Scientist: A histidine on a loop, with arginines nearby, marks this site on a PTS EIIA type-2 domain-containing protein from Spirochaetota.

The target: MLAELLRRGGVWYNIASGSPEQFIRETVQGLSLPAGLDRAALLRETLAREASASTAIGLGIALPHPASLLISSEADSLVAVAYPRYALAWGKDESVESVESVESVKAAFFLVSASRQAHLAILSTIAGLCSESAFRALLFSQAGTAELITYIESRKSGP

The starting minibinder: QYEELIEEVEEDVDYLKKSSDDDPDGGEFYKAGKKFLRKLRRAVEEHNDDEVEELAVLWREILRREKRRERRRRRRR

In silico complex, binder last:
Amino acid sequence: MLAELLRRGGVWYNIASGSPEQFIRETVQGLSLPAGLDRAALLRETLAREASASTAIGLGIALPHPASLLISSEADSLVAVAYPRYALAWGKDESVESVESVESVKAAFFLVSASRQAHLAILSTIAGLCSESAFRALLFSQAGTAELITYIESRKSGP
Amino acid sequence: QYEELIEEVEEDVDYLKKSSDDDPDGGEFYKAGKKFLRKLRRAVEEHNDDEVEELAVLWREILRREKRRERRRRRRR
């Protein structure tokens, strides 16, 4: 499942930005989207979700995704990996000291699903992979689609 | 209901704090766990059920799995 979504969304490099908002904007502008997924809605809803609460999960990774369901069919779903040009300061918790609440993000997964259930299933899969130091090393070497899929598919047989 | 989830995350973060000096990745997981806990408490306080649900998924896959791996590493010593 994740491998197919990643084949649709692809891997995107060298995203120039000074902020998570700009990074999301630049990435969404460059994504190859299926006809059933509106680019303007994706941008608006992903920015809205990020503004509500940071999607950075630690370990150098963020999971930007829209605040609402934007598609009605899983045929239009996708996962895209985007690498910023430089590790990006990510965080918006103003009630905590910004130094401690700001995360250094080196890779972001953009997620679009047709149902809440599908969204949580993909989130679970990505989080599990990102808990593995070998997968993080692969991401932080800025691996391409083929390398990521090879790793993901090798994990289907374990545990 | 949410109180039990918060208590479980608190216990996991405490465990990761205690093990962070002996684990190459322990400091990063402890930092991530502290942020999860802050986000979880805020989401519960704000009644943001969707975010609580997402955080629970992330906690299960990241923090609990790392806690189990760290426990196995300590037994092998």
């Amino acid at each position: 499942m994740l491998a197919e979504l990643l084949r649709r969304g692809g891997v995107w490099y060298n995203i120039a930005s000074g902020s998570p908002e700009q990074f999301i904007r630049e990435t969404v502008q460059g994504l190859s989207l299926p006809a059933g997924l509106d680019r303007a809605a994706l941008l608006r809803e992903t920015l809205a979700r990020e503004a509500s609460a940071s999607t950075a999960i630690g370990l150098g990774i963020a999971l930007p995704h829209p605040a609402s369901l934007l598609i009605s069919s899983e045929a239009d779903s996708l996962v895209a990996v985007a690498y910023p040009r430089y590790a990006l300061a990510w965080g918006k918790d103003e009630s905590v000291e910004s130094v401690e609440s700001v995360e250094s993000v080196k890779a972001a997964f953009f997620l679009v699903s047709a149902s809440r259930q599908a969204h949580l299933a993909i989130l679970s899969t990505i989080a599990g992979l990102c808990s593995e130091s070998a997968f993080r090393a692969l991401l932080f070497s800025q691996a391409g689609t083929a390398e990521l899929i090879t790793y993901i598919e090798s994990r289907k047989s374990g545990p | 209901q949410y109180e039990e989830l918060i208590e479980e995350v608190e216990e996991d973060v405490d465990y990761l704090k205690k093990s962070s000096d002996d684990d190459p990745d322990g400091g990063e997981f402890y930092k991530a766990g502290k942020k999860f806990l802050r986000k979880l408490r805020r989401a519960v306080e704000e009644h943001n059920d969707d975010e609580v649900e997402e955080l629970a998924v992330l906690w299960r896959e990241i923090l609990r799995r790392e806690k189990r791996r760290e426990r196995r590493r300590r037994r092998r010593r």

Colleague: The binder meets it through helices 2 and 3. Every structure and outcome here is computed, and nothing is measured.

Scientist: What do p.Glu53Asp, p.Glu61Lys and p.Arg65Asn, in binder helix 3, do to affinity?

Colleague: They are predicted to reduce it. Asp53 loses the salt bridge to target Arg116, Lys61 the hydrogen bond to target Ser124, and Asn65 the salt bridge to target Glu132. Binder Asp25 also releases target Arg136. No single loss can be blamed.

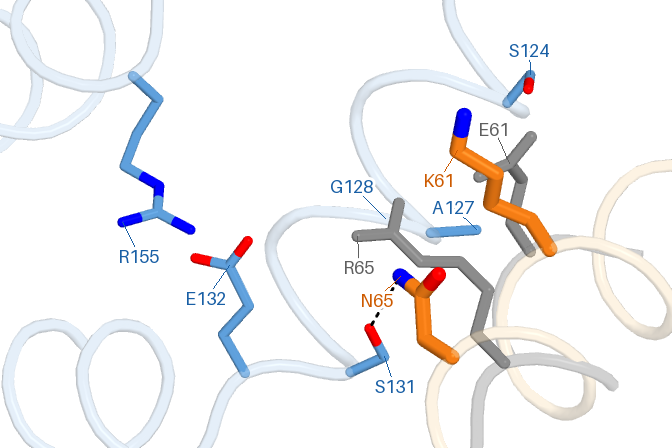
Binder p.Glu61Lys and p.Arg65Asn near target Ser124, Ser131 and Glu132, with old side chains gray, new ones orange and target residues blue. Here and below, any dashes link polar atoms that lie close in one sampled model; the discussion ignores those that don't recur across predictions.

Scientist: Suppose the starting design carries p.Lys35Glu in helix 2, plus p.Glu53Arg and p.Arg65Tyr. Is it a poorer binder?

Colleague: Yes, in the prediction. Glu35 gives up hydrogen bonds to the target backbone and sits near target Glu103, while Arg53 faces its former partner, target Arg116. Like charges probably repel in both places. Tyr65 touches target Glu132 without a salt bridge.

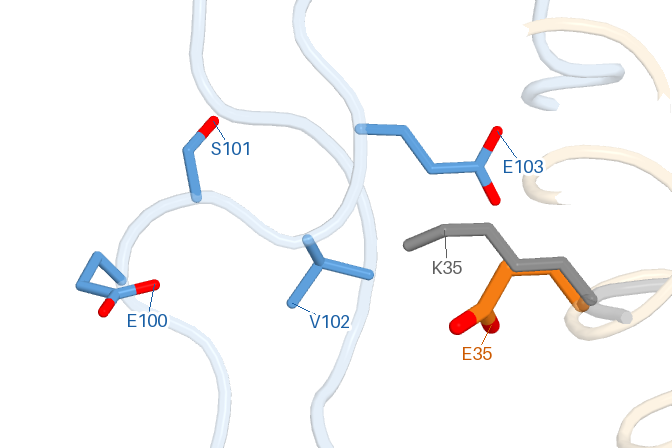
Binder p.Lys35Glu beside target Ser101 and Glu103.

Scientist: How do p.Glu51Val, p.Leu58Met and p.Glu61Lys, in helix 3, change binding?

Colleague: They boost predicted binding, making this the best design so far. Val51 rests on target Ala53, which glutamate only grazed. Met58 keeps leucine's contacts with target Ile57 and Leu123 and also reaches Ala127. Lys61 lies against target Ser124 and Gly128. Added nonpolar contact plausibly helps, though the credit is shared.

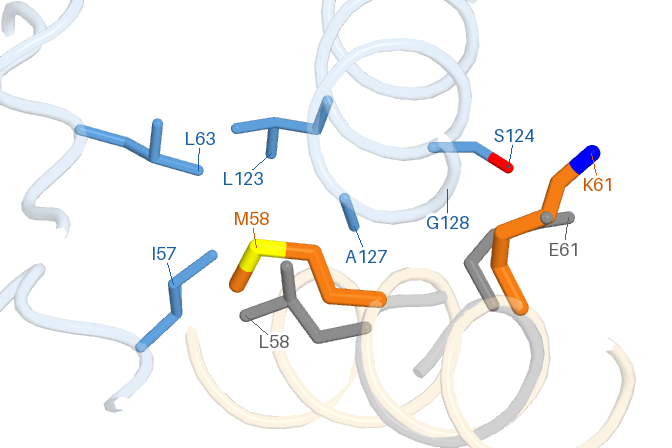
Binder p.Leu58Met and p.Glu61Lys near target Ile57, Leu123, Ser124 and Ala127.

Scientist: On that new background, is p.Phe36Val with p.Glu54Ile and p.Lys61Tyr a gain in affinity?

Colleague: No, predicted affinity falls sharply, and the mutant has no reliable placement. In the parent, helix 2's Phe36 covers target Ile57, while helix 3's Glu54 pairs with target Arg49 and Arg116 and hydrogen-bonds to His65 and His119. Isoleucine cannot make those bonds, a likely part of the cost.

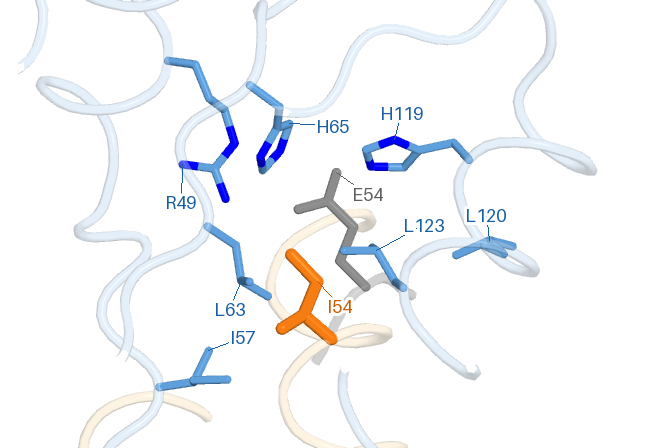
Binder p.Glu54Ile amid target Arg49, His65 and His119.

Scientist: Against the best design so far, should p.Ala32Arg, p.Phe36Leu and p.Arg38Gln, in helix 2, raise or lower binding?

Colleague: Lower it greatly, the prediction says. Arg32 gains contact with target Leu59, but Leu36 loses target Ile57, and Gln38 drops an already faint contact. Leucine may be too short to replace the ring.

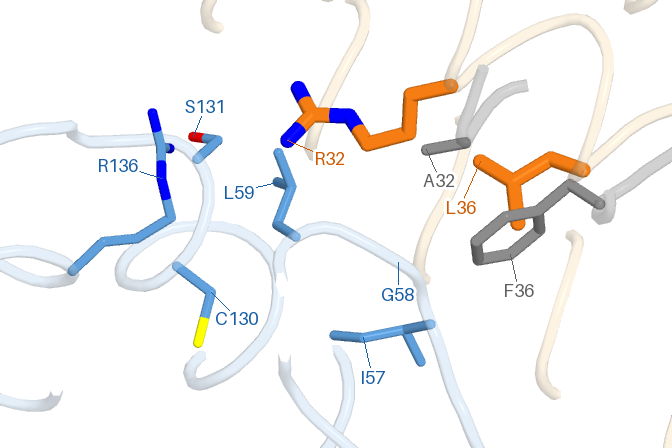
Binder p.Ala32Arg and p.Phe36Leu near target Ile57 and Leu59.

Scientist: Is the mutant with p.Ala32Val, p.Lys35Met and p.Val57Ala predicted to be an improvement?

Colleague: Yes, and all three are carried forward. Val32 meets target Leu59, which alanine hardly reached. Met35 trades backbone hydrogen bonds for packing against target Ile57 and Gly58. In helix 3, Ala57 eases away from target Ser124. Better cover of the target's hydrophobic loop may explain the gain.

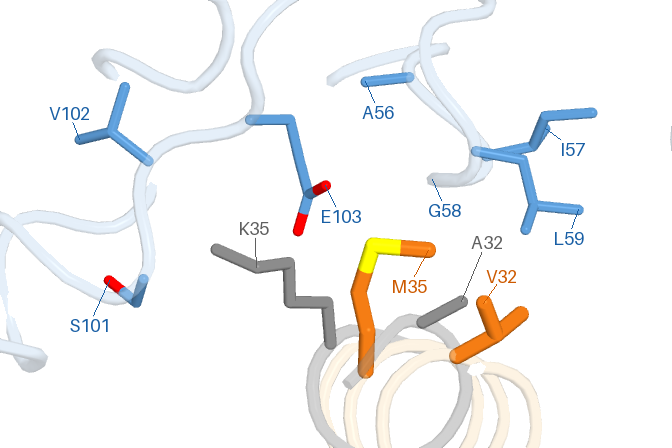
Binder p.Lys35Met and p.Ala32Val along target Ile57, Gly58 and Leu59.

Scientist: What do p.Glu28Arg and p.Lys39Arg, in helix 2, do to affinity alongside p.Glu53Asp?

Colleague: They leave predicted affinity about the same. Arg28 and Asp53 lose salt bridges to target Arg136 and Arg116 respectively, so those pairs look dispensable. Arg39 still hydrogen-bonds to the backbone of target Ala56, though no longer to Ser54.

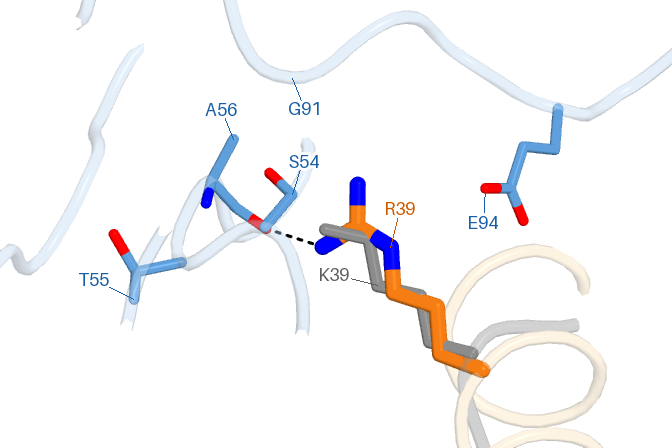
Binder p.Lys39Arg beside target Ser54 and Ala56.

Scientist: Suppose p.Lys39Arg and p.Glu53Asp come with p.Arg64Lys instead. Is binding poorer?

Colleague: No, it is modelled as about equal. Arg39 again holds the backbone of target Ala56, and Asp53 stays against target Leu120. Binder position 64, in helix 3, makes no lasting contact with either side chain.

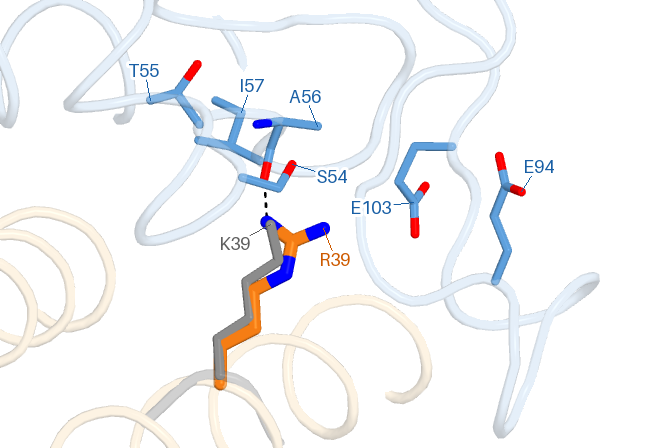
Binder p.Lys39Arg near target Ser54, Ala56 and Glu103.

Scientist: How do p.Glu46Leu, p.Glu54Ile and p.Ile62Tyr change binding?

Colleague: They erode it severely in the prediction, leaving no trustworthy complex. Glu54's polar network again cannot form. Tyrosine may also crowd target Ala127 and Ser131, where helix 3's Ile62 fits. Helix 2's Glu46 only brushes target Ser52 in the parent.

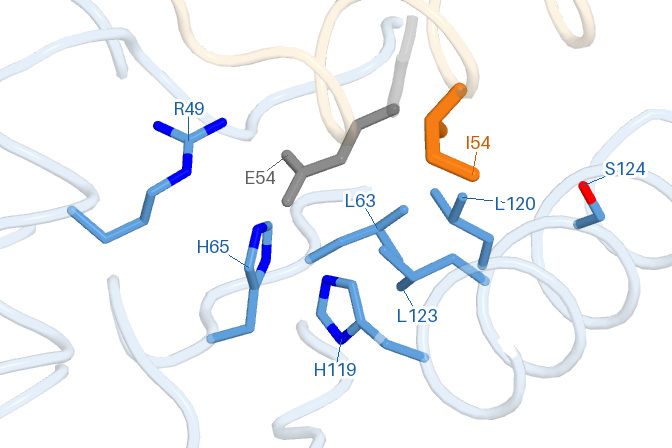
Binder p.Glu54Ile near target Arg49, His65, His119 and Leu123.

Scientist: Do p.Glu53Asp, p.Glu54Lys and p.Arg65Glu together gain affinity?

Colleague: No, a large loss is predicted, with no dependable binding position. Lys54 would bring positive charge to the target's arginines, and Glu65 negative charge to target Glu132. Since Asp53 is tolerated elsewhere, these reversals are the likelier causes.

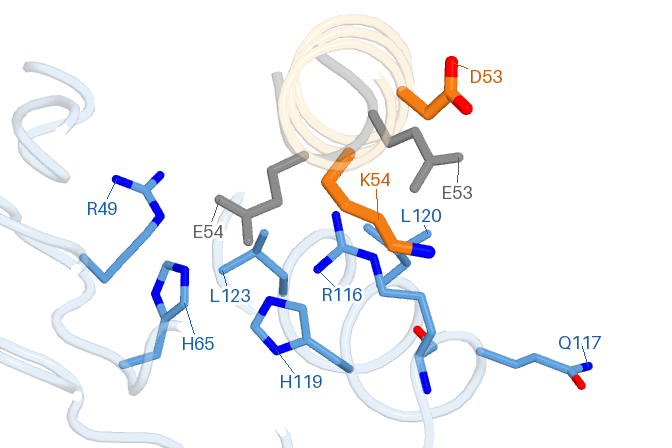
Binder p.Glu54Lys and p.Glu53Asp, laid onto the earlier design's pose, near target Arg49 and Arg116.

Scientist: Would p.Val32Ile, p.Met35Asn and p.Lys39Tyr raise or lower binding?

Colleague: Lower it, by the prediction. Ile32 keeps target Leu59, but the shorter, polar Asn35 leaves target Ile57. Tyr39 touches that isoleucine while forfeiting lysine's hydrogen bonds to the target backbone at Ser54 and Ala56. Either loss could weaken the hold on this loop.

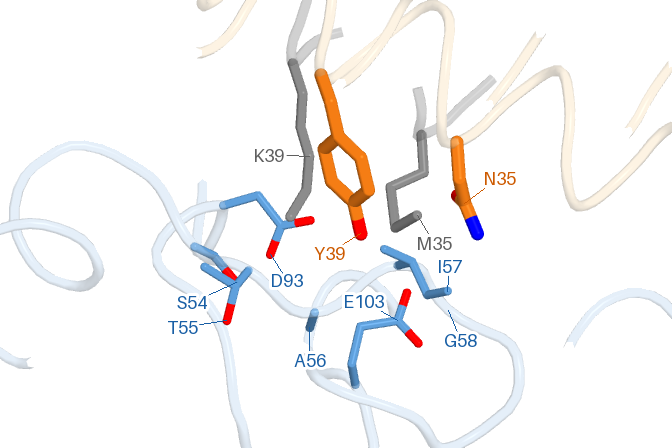
Binder p.Lys39Tyr and p.Met35Asn near target Ser54, Ala56 and Ile57.

Scientist: Are p.Glu28His, p.Phe36Tyr and p.Ile62Ala a predicted improvement?

Colleague: No, a step backward. His28 loses the seemingly optional salt bridge to target Arg136. Tyr36 only skims target Ile57, and Ala62 scarcely reaches target Ala127 and Ser131. Looser packing is the likelier explanation, with tyrosine's hydroxyl perhaps unwelcome on a nonpolar patch.

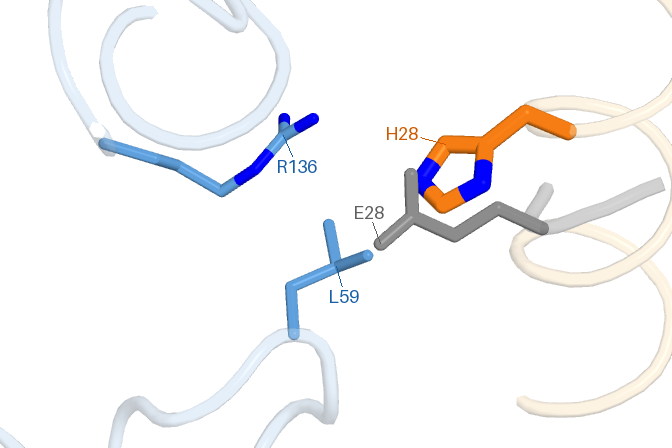
Binder p.Glu28His beside target Leu59 and Arg136.

Scientist: What do p.Phe29Leu, p.Lys61Val and p.Arg68Phe do to affinity?

Colleague: Little, in the model. Leu29, in helix 2, loosens the contact with target Ser131. Val61 meets target Ser124 as lysine does, suggesting the charge is unnecessary. Phe68, in helix 3, only grazes target Pro159, like the arginine it replaces.

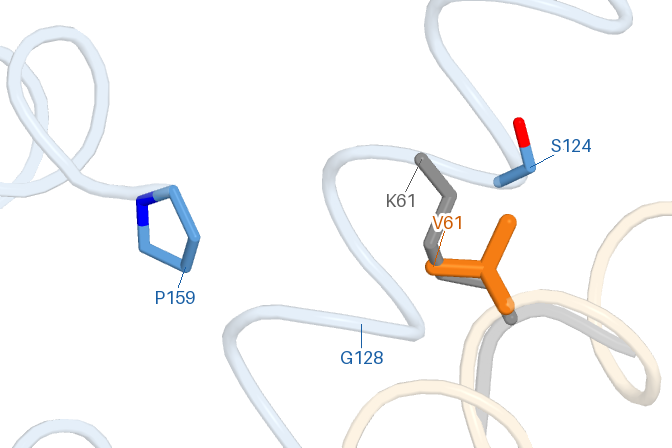
Binder p.Lys61Val near target Ser124 and Gly128.

Scientist: Suppose we have p.Glu28Asp, p.Val51Thr and p.Arg65Lys. Does binding suffer?

Colleague: No, it is expected to hold about level. Lys65 preserves the salt bridge to target Glu132 and the hydrogen bond to Gly128's backbone. Asp28 loses touch with the target and Thr51 draws back from target Ala53, apparently at little cost.

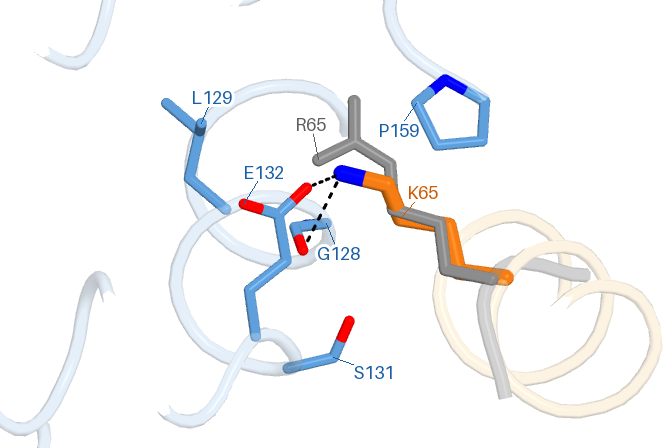
Binder p.Arg65Lys beside target Gly128 and Glu132.

Scientist: How do p.Arg38Glu, p.Glu54Arg and p.Ala57Glu change binding?

Colleague: Predicted binding drops steeply, and no convincing arrangement emerges. Arg54 would face target Arg49 and Arg116, probably repelling both. Glu57 would add bulk and charge beside target Leu120. Binder Arg38 has little contact to lose.

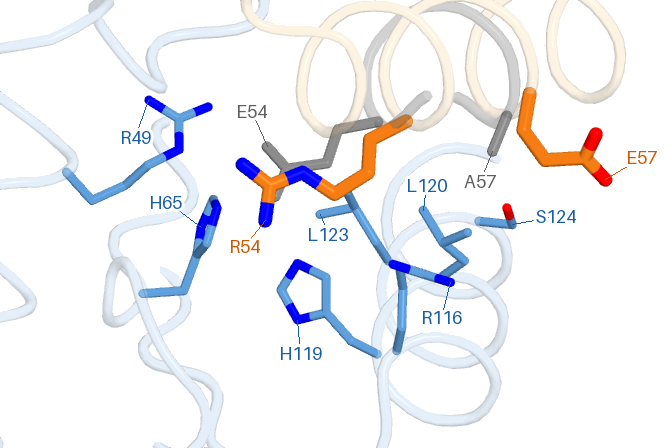
Binder p.Glu54Arg and p.Ala57Glu near target Arg49, Arg116 and Leu120.

Scientist: Is p.Asp22Glu with p.Val52Thr and p.Arg65Asn a gain in affinity?

Colleague: No, computed affinity is essentially unchanged. Binder positions 22, in helix 1, and 52, in helix 3, stay off the target. Asn65 loses the salt bridge to target Glu132 but keeps the hydrogen bond to Gly128's backbone, so positive charge seems optional here.

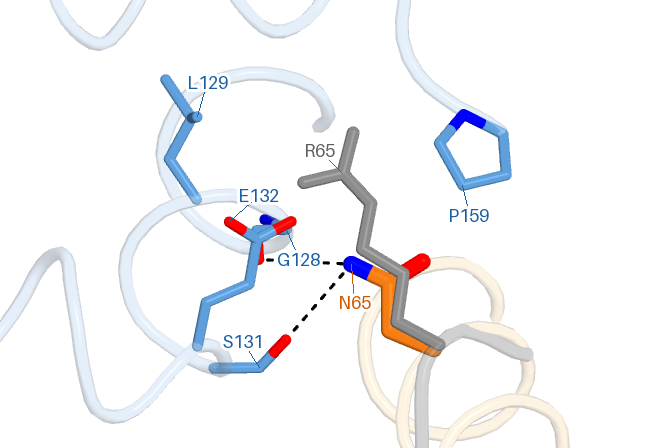
Binder p.Arg65Asn near target Gly128 and Glu132.

Scientist: Should p.Glu28Arg, p.Lys61Gln and p.Ile62Val raise or lower binding?

Colleague: Neither, the prediction suggests. Arg28 again sits near target Arg136 without evident penalty. Gln61 keeps target Ser124, and Val62, branched and nonpolar like isoleucine, retains target Ala127 and Ser131.

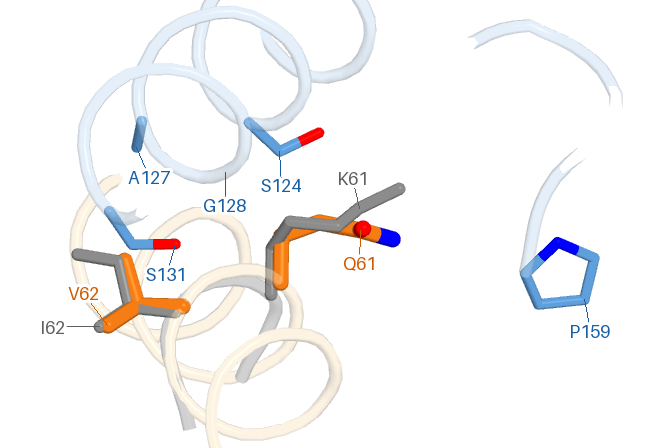
Binder p.Ile62Val and p.Lys61Gln near target Ser124, Ala127 and Ser131.

Scientist: Which design is best overall?

Colleague: The one carrying p.Ala32Val, p.Lys35Met, p.Glu51Val, p.Val57Ala, p.Leu58Met and p.Glu61Lys. It is predicted to bind better than the start, with a confidently modelled interface.

Its sequence: QYEELIEEVEEDVDYLKKSSDDDPDGGEFYKVGKMFLRKLRRAVEEHNDDVVEELAAMWRKILRREKRRERRRRRRR

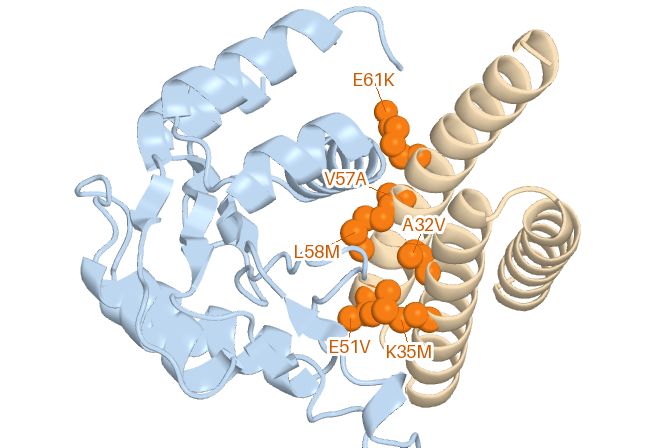
The final complex, with the target pale blue, the binder pale orange and side chains that differ from the start as orange spheres.

Scientist: What does this target want from a binder?

Colleague: The predictions favor glutamate at binder position 54, among target Arg49, His65, Arg116 and His119. Every mutant replacing it fares far worse, although each carries other mutations too. They also favor nonpolar cover of target Ile57 and Leu59 by Val32, Met35, Phe36 and Met58, lysine or arginine at binder 39 for the loop's backbone, and isoleucine or valine at 62. Binder positions 28, 53, 61 and 65 allow some variety.

Designs do worse when they replace Phe36, put alanine or tyrosine at 62, or bring like charges together at 35, 53, 54 or 65. Because the mutations come in groups, these preferences remain inferences.